Biochemist: What surface does our antibody Fv cover on its target, a PilZ domain-containing protein from Brevundimonas sp.?

The target sequence is MRGTDNRRRERPRIAVTAQIVHGPMKETHAVVVRNMHEGGAKVRLTSTRGVMLSGPVILKLTTEERHCTVVWQAGDEVGLRFSQQS

The starting heavy and light chains are VH: EVQLEESGPELVKPGASVKISCKASGYTFTGYLMNWLRQKPGQGLEWIGWVVLSVTNYNEKFKDKATLTADTSSSIVYMHLSSLTSDDNAVYFCTRTDGGSNLAYWGEGTLLTVSS VL: DILMTQTPLSLPVSLGDQASISCRSSQSLEHDFFPPDLEWYLQKPGQSPTLLIYKVSNRASGVPDRFSGSGSGTDFTLKISRVEAEDLGVYYCFQDLHDRFTFGAGTKLEVK

In silico complex, binder last:
């Protein structure tokens, strides 16, 4: 893996609707992807307001899955850091 | 090619409602946010809200004025504006993001005139 | 709301001049893992706006390299190295920090 600036330019991906899988029971939450780059994403929860997420999640996009960690949450907006590849 | 075709000009009386449409083509409709903005005569741009599928997000200023819906089978986004006054006189634009928040594709605008 | 203050509001130039437009936000647009969503749009008379610059400094497709964006925090700048007639119109800065889009009031670039 190469070290790079965490504030990377948004990648031009076409999938703005997605799902987050969270917890040992693999609860699924619908989200809208608001920003995404190589290091992370900002999403908005759409299915259940007031849900608090923490720790590891999987961001399911149309063509791929990303293993993430929740790094912040403000209301329904959730900041995700993608797992580093080794 | 991405195209956004807005409905034609509207002339309405104060207190009426109007529904403006934006027909999208040239891309996978459900994969992108559609935004609505307005521009009053001689003034700047105001963001009204966005919609994707059944999910909406509104500028609080317009929360009681505008309702956004999407018809995925026809690839049309609608904006319903209620309780119109002359303060609503503007050109209304639909715009699609190119990922994130960059408003890359714009309709030609729909002129709304509210007069008695 | 994040207020976006553009200066100047009117910028008369001679063709071939360099032009510089400032945009200042009422709060920092920086956040932990994402580039600032600071963008510039050009609206020519009678036309819809078009995207020029996104994420502070990236030119949109088809935008000539005489356009450049820079800045950070609360202070951002659009520069045009050599103004051409096709560059005339109103320039808007734009932000999306909290999923609530706001624009500057615009800067009219016109021939003196």
């Amino acid at each position: 893996m190469r070290g790079t600036d965490n504030r990377r330019r948004e990648r031009p991906r076409i999938a703005v609707t997605a799902q987050i899988v969270h917890g040992p029971m693999k609860e699924t939450h619908a989200v809208v992807v608001r920003n995404m780059h190589e290091g992370g994403a900002k999403v908005r929860l759409t299915s259940t307001r007031g849900v608090m997420l923490s720790g590891p999640v999987i961001l399911k996009l149309t063509t791929e899955e990303r293993h993430c960690t929740v790094v912040w949450q403000a209301g329904d907006e959730v900041g995700l850091r993608f797992s580093q590849q080794s | 090619e991405v195209q956004l075709e807005e409905s034609g000009p509207e002339l309405v009386k104060p207190g009426a409602s109007v529904k403006i449409s934006c027909k999208a083509s040239g891309y996978t409709f459900t994969g992108y946010l559609m935004n609505w903005l307005r521009q009053k005569p001689g003034q700047g741009l105001e963001w009204i809200g966005w919609v994707v599928l059944s999910v909406t997000n509104y500028n609080e200023k317009f929360k009681d004025k505008a309702t956004l819906t999407a018809d995925t089978s026809s690839s049309i986004v609608y904006m319903h504006l209620s309780s119109l006054t002359s303060d609503d006189n503007a050109v209304y634009f639909c715009t699609r993001t190119d990922g994130g928040s960059n408003l890359a594709y714009w309709g030609e605008g729909t002129l709304l005139t509210v007069s008695s | 709301d994040i207020l976006m203050t553009q200066t100047p509001l009117s910028l008369p130039v001679s063709l071939g001049d360099q032009a510089s437009i400032s945009c200042r936000s009422s709060q920092s647009l920086e956040h932990d893992f994402f580039p600032p969503d600071l963008e510039w749009y050009l609206q020519k008379p009678g036309q819809s706006p078009t995207l020029l610059i996104y994420k502070v400094s990236n030119r949109a497709s088809g935008v000539p390299d005489r356009f450049s964006g820079s800045g950070s925090g609360t202070d951002f700048t659009l520069k045009i190295s050599r103004v051409e007639a096709e560059d005339l119109g109103v320039y808007y800065c734009f932000q999306d920090l909290h999923d609530r889009f706001t624009f500057g009031a615009g800067t009219k670039l016109e021939v003196k």

Structural biologist: Mostly strands, where the target's Arg34, Lys42, Arg44 and Arg81 lie among nonpolar residues such as Val32 and Val71. Numbering runs sequentially along each chain, and residues without a heavy or light label are the target's. All structures and binding changes here are computed, not measured.

Biochemist: Starting from that baseline, is heavy G31S with heavy S101L likely to gain or lose affinity?

Structural biologist: Likely neither. CDR-H1 position 31 skims Ile14, Ala15 and Val16 as either glycine or serine. In CDR-H3, leucine gives up serine's faint contact with Arg34. The pose shifts and heavy Asn102 hydrogen-bonds to Arg34, but the baseline stays.

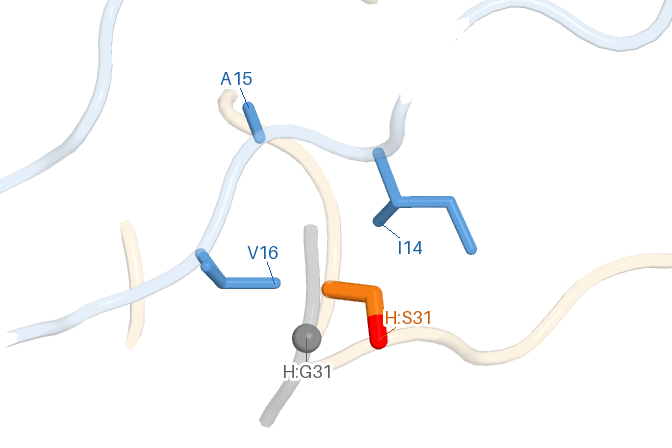
Heavy G31S beside Ile14, Ala15 and Val16, with the old side chain gray, the new one orange and target residues blue. Here and below, any dashes link polar atoms that lie close in one sampled model; only those that persist from model to model count as bonds in the text.

Biochemist: How does heavy S101R with light F101W change affinity?

Structural biologist: Probably lowers it, so both are dropped. The original residues, one in each CDR3, only graze Arg34, and the variant has no reliable placement. Arginine might be repelled by this basic surface, or tryptophan might be too bulky.

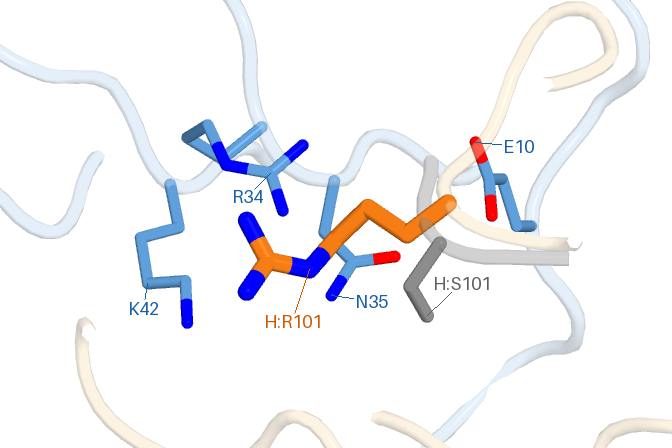
Heavy S101R overlaid on the baseline pose, near Glu10, Arg34, Asn35 and Lys42.

Biochemist: Your verdict on heavy G100E with light F33L?

Structural biologist: Predicted beneficial, and this becomes the baseline. In CDR-H3, glycine's backbone hydrogen bond to Arg34 goes, and glutamate only brushes the target. In CDR-L1, leucine keeps phenylalanine's contacts with Val71 and Arg81, adds Gly79 and Leu80, and hydrogen-bonds to His37 through its backbone. The pose shifts, bringing heavy Thr28, Thr30 and Tyr32 against Ile14, Val16 and Glu10. Branched leucine may fit better than a flat ring, though either mutation could be responsible.

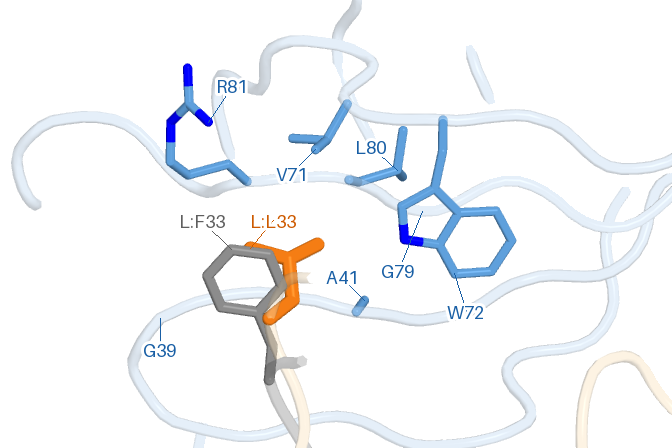
Light F33L among Val71, Gly79, Leu80 and Arg81.

Biochemist: Could heavy Y32W with light F34M cost the binder some grip?

Structural biologist: Yes, the predicted grip loosens greatly, and we keep the baseline. CDR-H1's tyrosine hydrogen-bonds to Glu10 and the backbone of Arg11 and Arg13, while CDR-L1's phenylalanine lies against Asn35, His37, Ala41 and Lys42. The variant's pose is uncertain, but losing either the hydroxyl or the rigid phenyl ring could plausibly hurt.

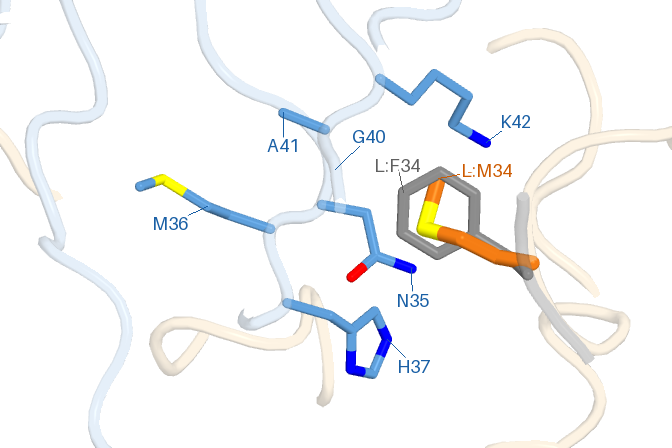
Light F34M beside Asn35, His37, Ala41 and Lys42.

Biochemist: Would heavy V52A with light R59K gain or lose affinity?

Structural biologist: Affinity probably holds, leaving the baseline unchanged. CDR-H2's valine rests on Val16, whereas the shorter alanine hardly reaches Val16 or Val32. In CDR-L2, lysine loses arginine's marginal contact with Arg8. A new backbone hydrogen bond between heavy Gly99 and Met36 may offset the lost packing.

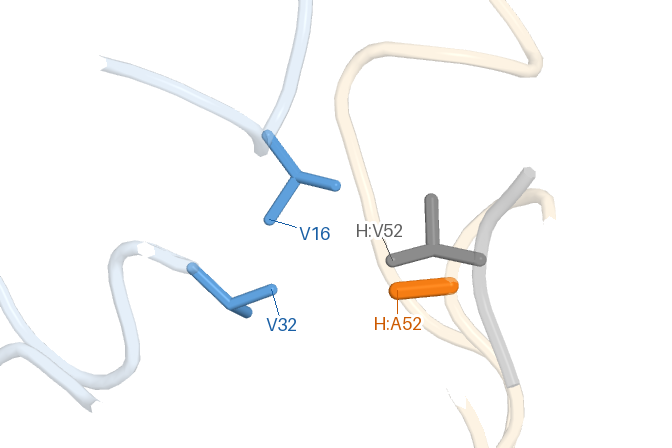
Heavy V52A facing Val16 and Val32.

Biochemist: What does heavy G31D with heavy V52E do to affinity?

Structural biologist: Probably lowers it sharply, so neither stays. The glycine sits close to Ile14, Ala15 and Val16, and the valine leans on Val16. No convincing pose emerges. I suspect the cost of burying carboxylates against nonpolar residues, since the earlier uncharged replacements were tolerated.

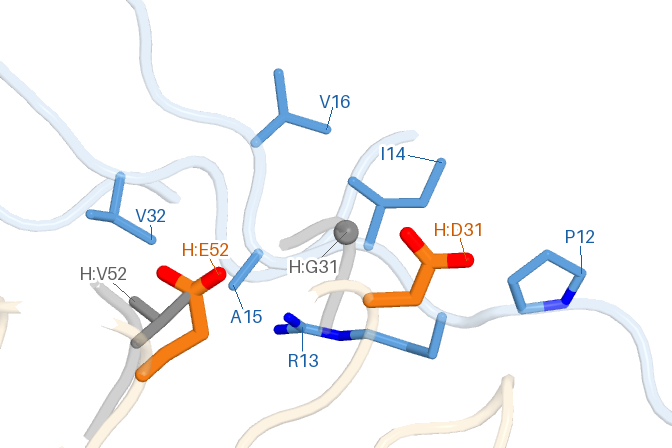
Heavy G31D and V52E near Ile14, Ala15, Val16 and Val32.

Biochemist: And the verdict on light D32T with light Y54L?

Structural biologist: Neutral in the prediction, and not carried forward. CDR-L1 position 32 trades contact with Val71 for a backbone hydrogen bond to Trp72. At framework position 54, leucine loses tyrosine's packing and hydrogen bond with Arg8. The contacts that heavy Thr28, Thr30 and Tyr32 gained earlier also disappear, suggesting they are dispensable or compensated.

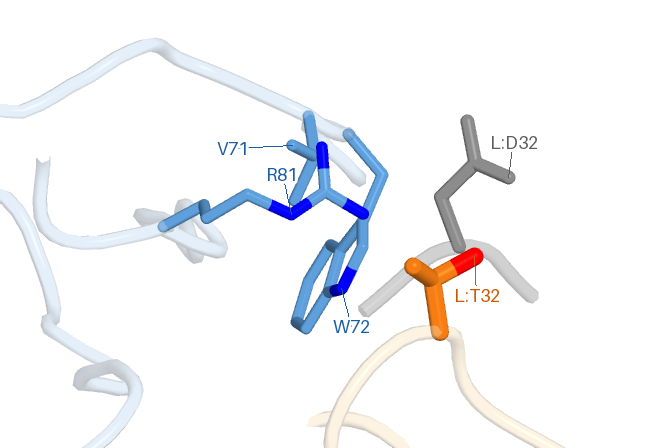
Light D32T near Val71, Trp72 and Arg81.

Biochemist: Might heavy G99S with light D96R loosen the grip?

Structural biologist: Yes, the computed grip is far weaker, and both are discarded. CDR-H3's glycine lightly touches Arg13, Arg34 and their neighbors, and CDR-L3's aspartate lies near Arg34 and Lys42. The variant cannot be placed with confidence. Reversing a charge beside basic residues is the obvious suspect, although serine may contribute.

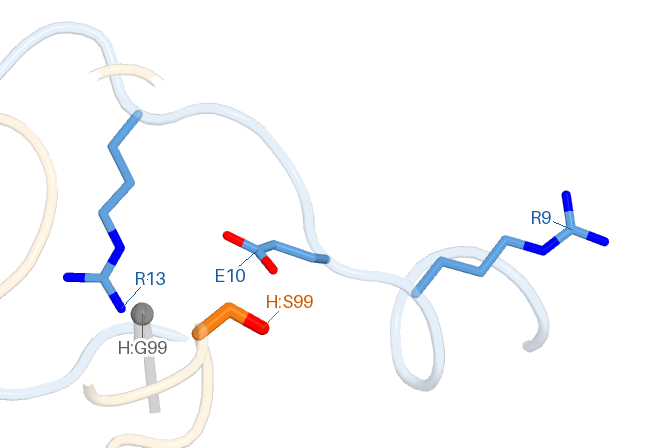
Heavy G99S near Arg9, Glu10 and Arg13.

Biochemist: Is heavy T30L with light H31F likely to gain or lose affinity?

Structural biologist: Likely to lose it, so the baseline stands. CDR-H1's threonine hydrogen-bonds to the backbone of Ile14 and Val16, and CDR-L1's histidine sits against Trp72. Both replacements remove polar groups, which may matter, but the resulting pose is too doubtful to say.

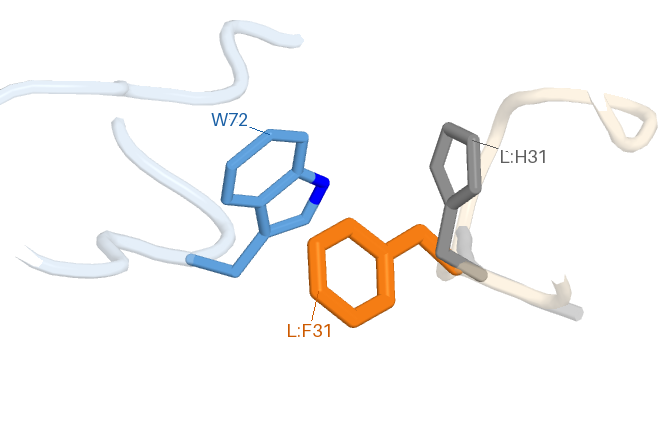
Light H31F next to Trp72.

Biochemist: How does heavy N57H with heavy G99P affect affinity?

Structural biologist: Probably raises it, and we adopt both. In CDR-H2, asparagine's hydrogen bond to Arg44 gives way to histidine packing against that arginine. Proline, like glycine, makes only glancing contacts, here with Arg13 and Asn35, but might stiffen CDR-H3. Heavy Asn102 gains a hydrogen bond to Arg34 as heavy Ser101 loses one. The credit can't be divided between the mutations.

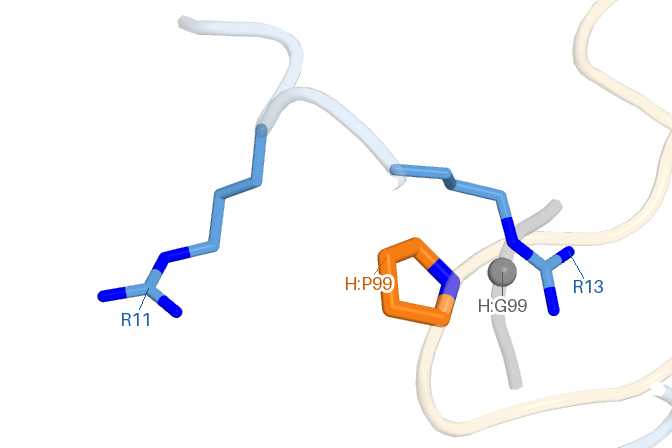
Heavy G99P near Arg11 and Arg13.

Biochemist: What's the verdict on light E30Y with light D32P?

Structural biologist: Beneficial by prediction, giving a new baseline. Within CDR-L1, glutamate has no lasting contact, and tyrosine just reaches Trp72. Aspartate's salt bridge to Arg81 and backbone hydrogen bond to Trp72 give way to proline resting against Trp72. Light Leu33 and Phe34 pick up Gly79 and Met36, though light His98 loses contacts. Together the mutations may shape the loop for closer packing.

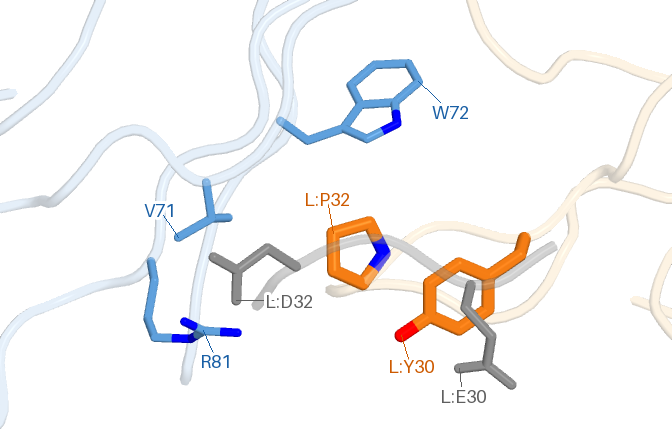
Light D32P and E30Y near Val71, Trp72 and Arg81.

Biochemist: Could light F101E cost some grip?

Structural biologist: Yes, the modelled grip loosens, so phenylalanine stays. It only grazes Arg34, but glutamate makes no stable contact at all, and light Asp99 stops packing against that arginine. The ring may support CDR-L3's shape, and a nearby arginine doesn't guarantee an acid a salt bridge.

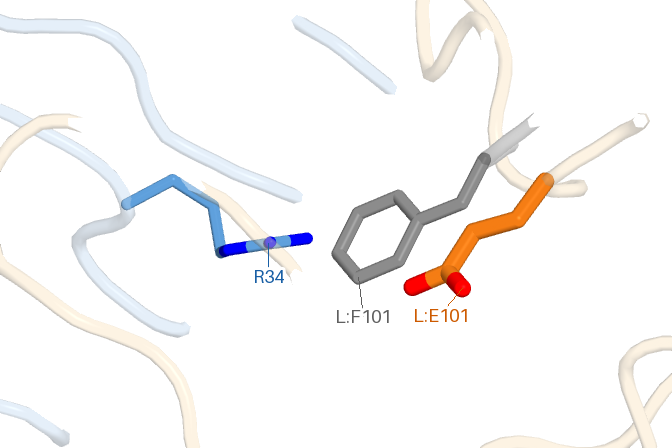
Light F101E near Arg34.

Biochemist: Should heavy N102G gain or lose affinity?

Structural biologist: It is likely to gain, and it joins the baseline. Asparagine's hydrogen bond to Arg34 goes, glycine makes no steady contact, and heavy Leu33 also leaves Arg34. However, heavy Pro99 now nestles against Asn35 and hydrogen-bonds to it through its backbone. This step isolates one mutation, and I infer that glycine lets CDR-H3 settle more favorably.

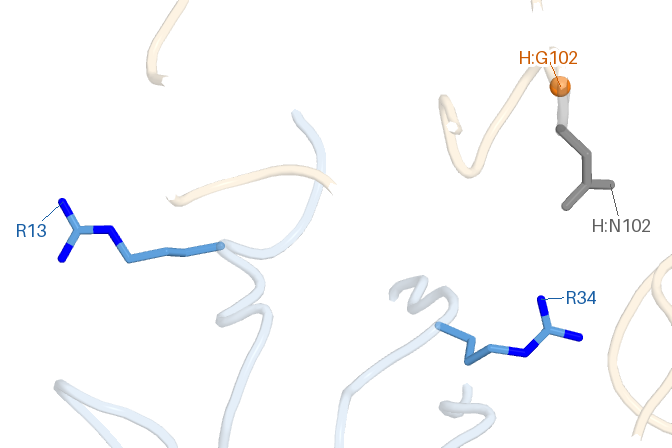
Heavy N102G near Arg13 and Arg34.

Biochemist: How does heavy V52L change affinity?

Structural biologist: Probably leaves it unchanged, so we retain valine. Leucine exchanges Val16 for Ala15 and Val32. Heavy Leu33 gains Ala15 while heavy Trp50 loses Val32, so the nonpolar packing seems merely redistributed.

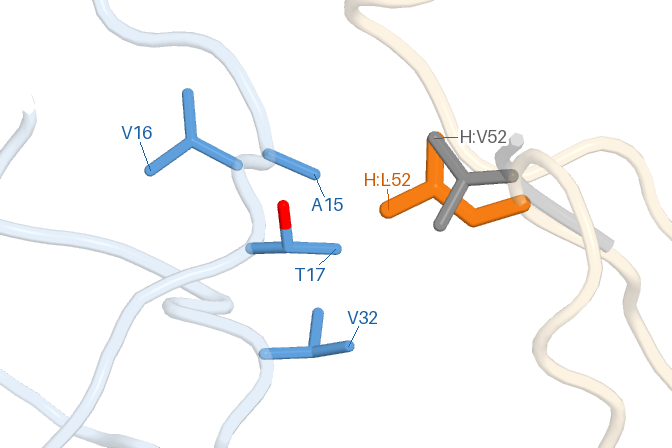
Heavy V52L beside Ala15, Val16 and Val32.

Biochemist: Verdict on light D99E?

Structural biologist: Predicted neutral, and aspartate stays. Either acid forms CDR-L3's salt bridge with Arg44. Light Phe101 gains packing with Arg34, but the longer glutamate approaches Asp76, whose like charge may cancel any benefit.

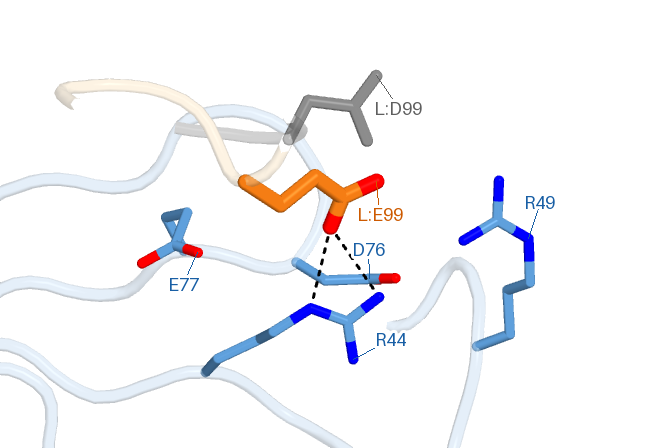
Light D99E among Arg44, Arg49, Asp76 and Glu77.

Biochemist: Which design comes out best overall?

Structural biologist: The one carrying heavy N57H, G99P, G100E and N102G with light E30Y, D32P and F33L. It is predicted to bind far better than the start, with moderate confidence in its interface.

Its sequence is VH: EVQLEESGPELVKPGASVKISCKASGYTFTGYLMNWLRQKPGQGLEWIGWVVLSVTHYNEKFKDKATLTADTSSSIVYMHLSSLTSDDNAVYFCTRTDPESGLAYWGEGTLLTVSS VL: DILMTQTPLSLPVSLGDQASISCRSSQSLYHPLFPPDLEWYLQKPGQSPTLLIYKVSNRASGVPDRFSGSGSGTDFTLKISRVEAEDLGVYYCFQDLHDRFTFGAGTKLEVK

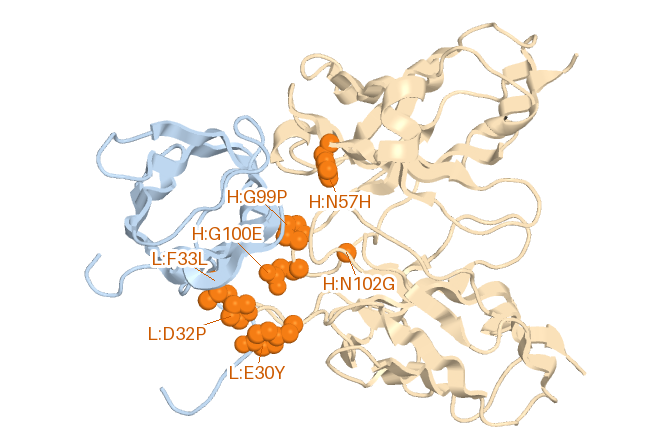
The final complex, with the target pale blue, the binder pale orange and side chains differing from the start as orange spheres.

Biochemist: So what does this target want from a binder?

Structural biologist: The predictions favor close packing alongside well-placed acids. In CDR-L1, that means histidine and proline at light 31 and 32 against Trp72, leucine at 33 against Val71 and Gly79 to Arg81, and phenylalanine at 34 over Asn35 to His37, Ala41 and Lys42. Light Asp37, Asp96 and Asp99 pair with Lys42, Arg34 and Arg44 respectively, and heavy Glu100 with Arg11.

In CDR-H2, nonpolar heavy Trp50, Val52 and Val55 cover Val16 and Val32, with some latitude in size at 52, while heavy His57 meets Arg44. CDR-H3 does best with heavy Pro99 against Asn35 and glycine at 102.

The predictions disfavor replacing light Phe101 with glutamate. Less certainly, because those mutations come in pairs, they argue against arginines near the basic patch, acids against the nonpolar one, and disturbing light His31 or Phe34.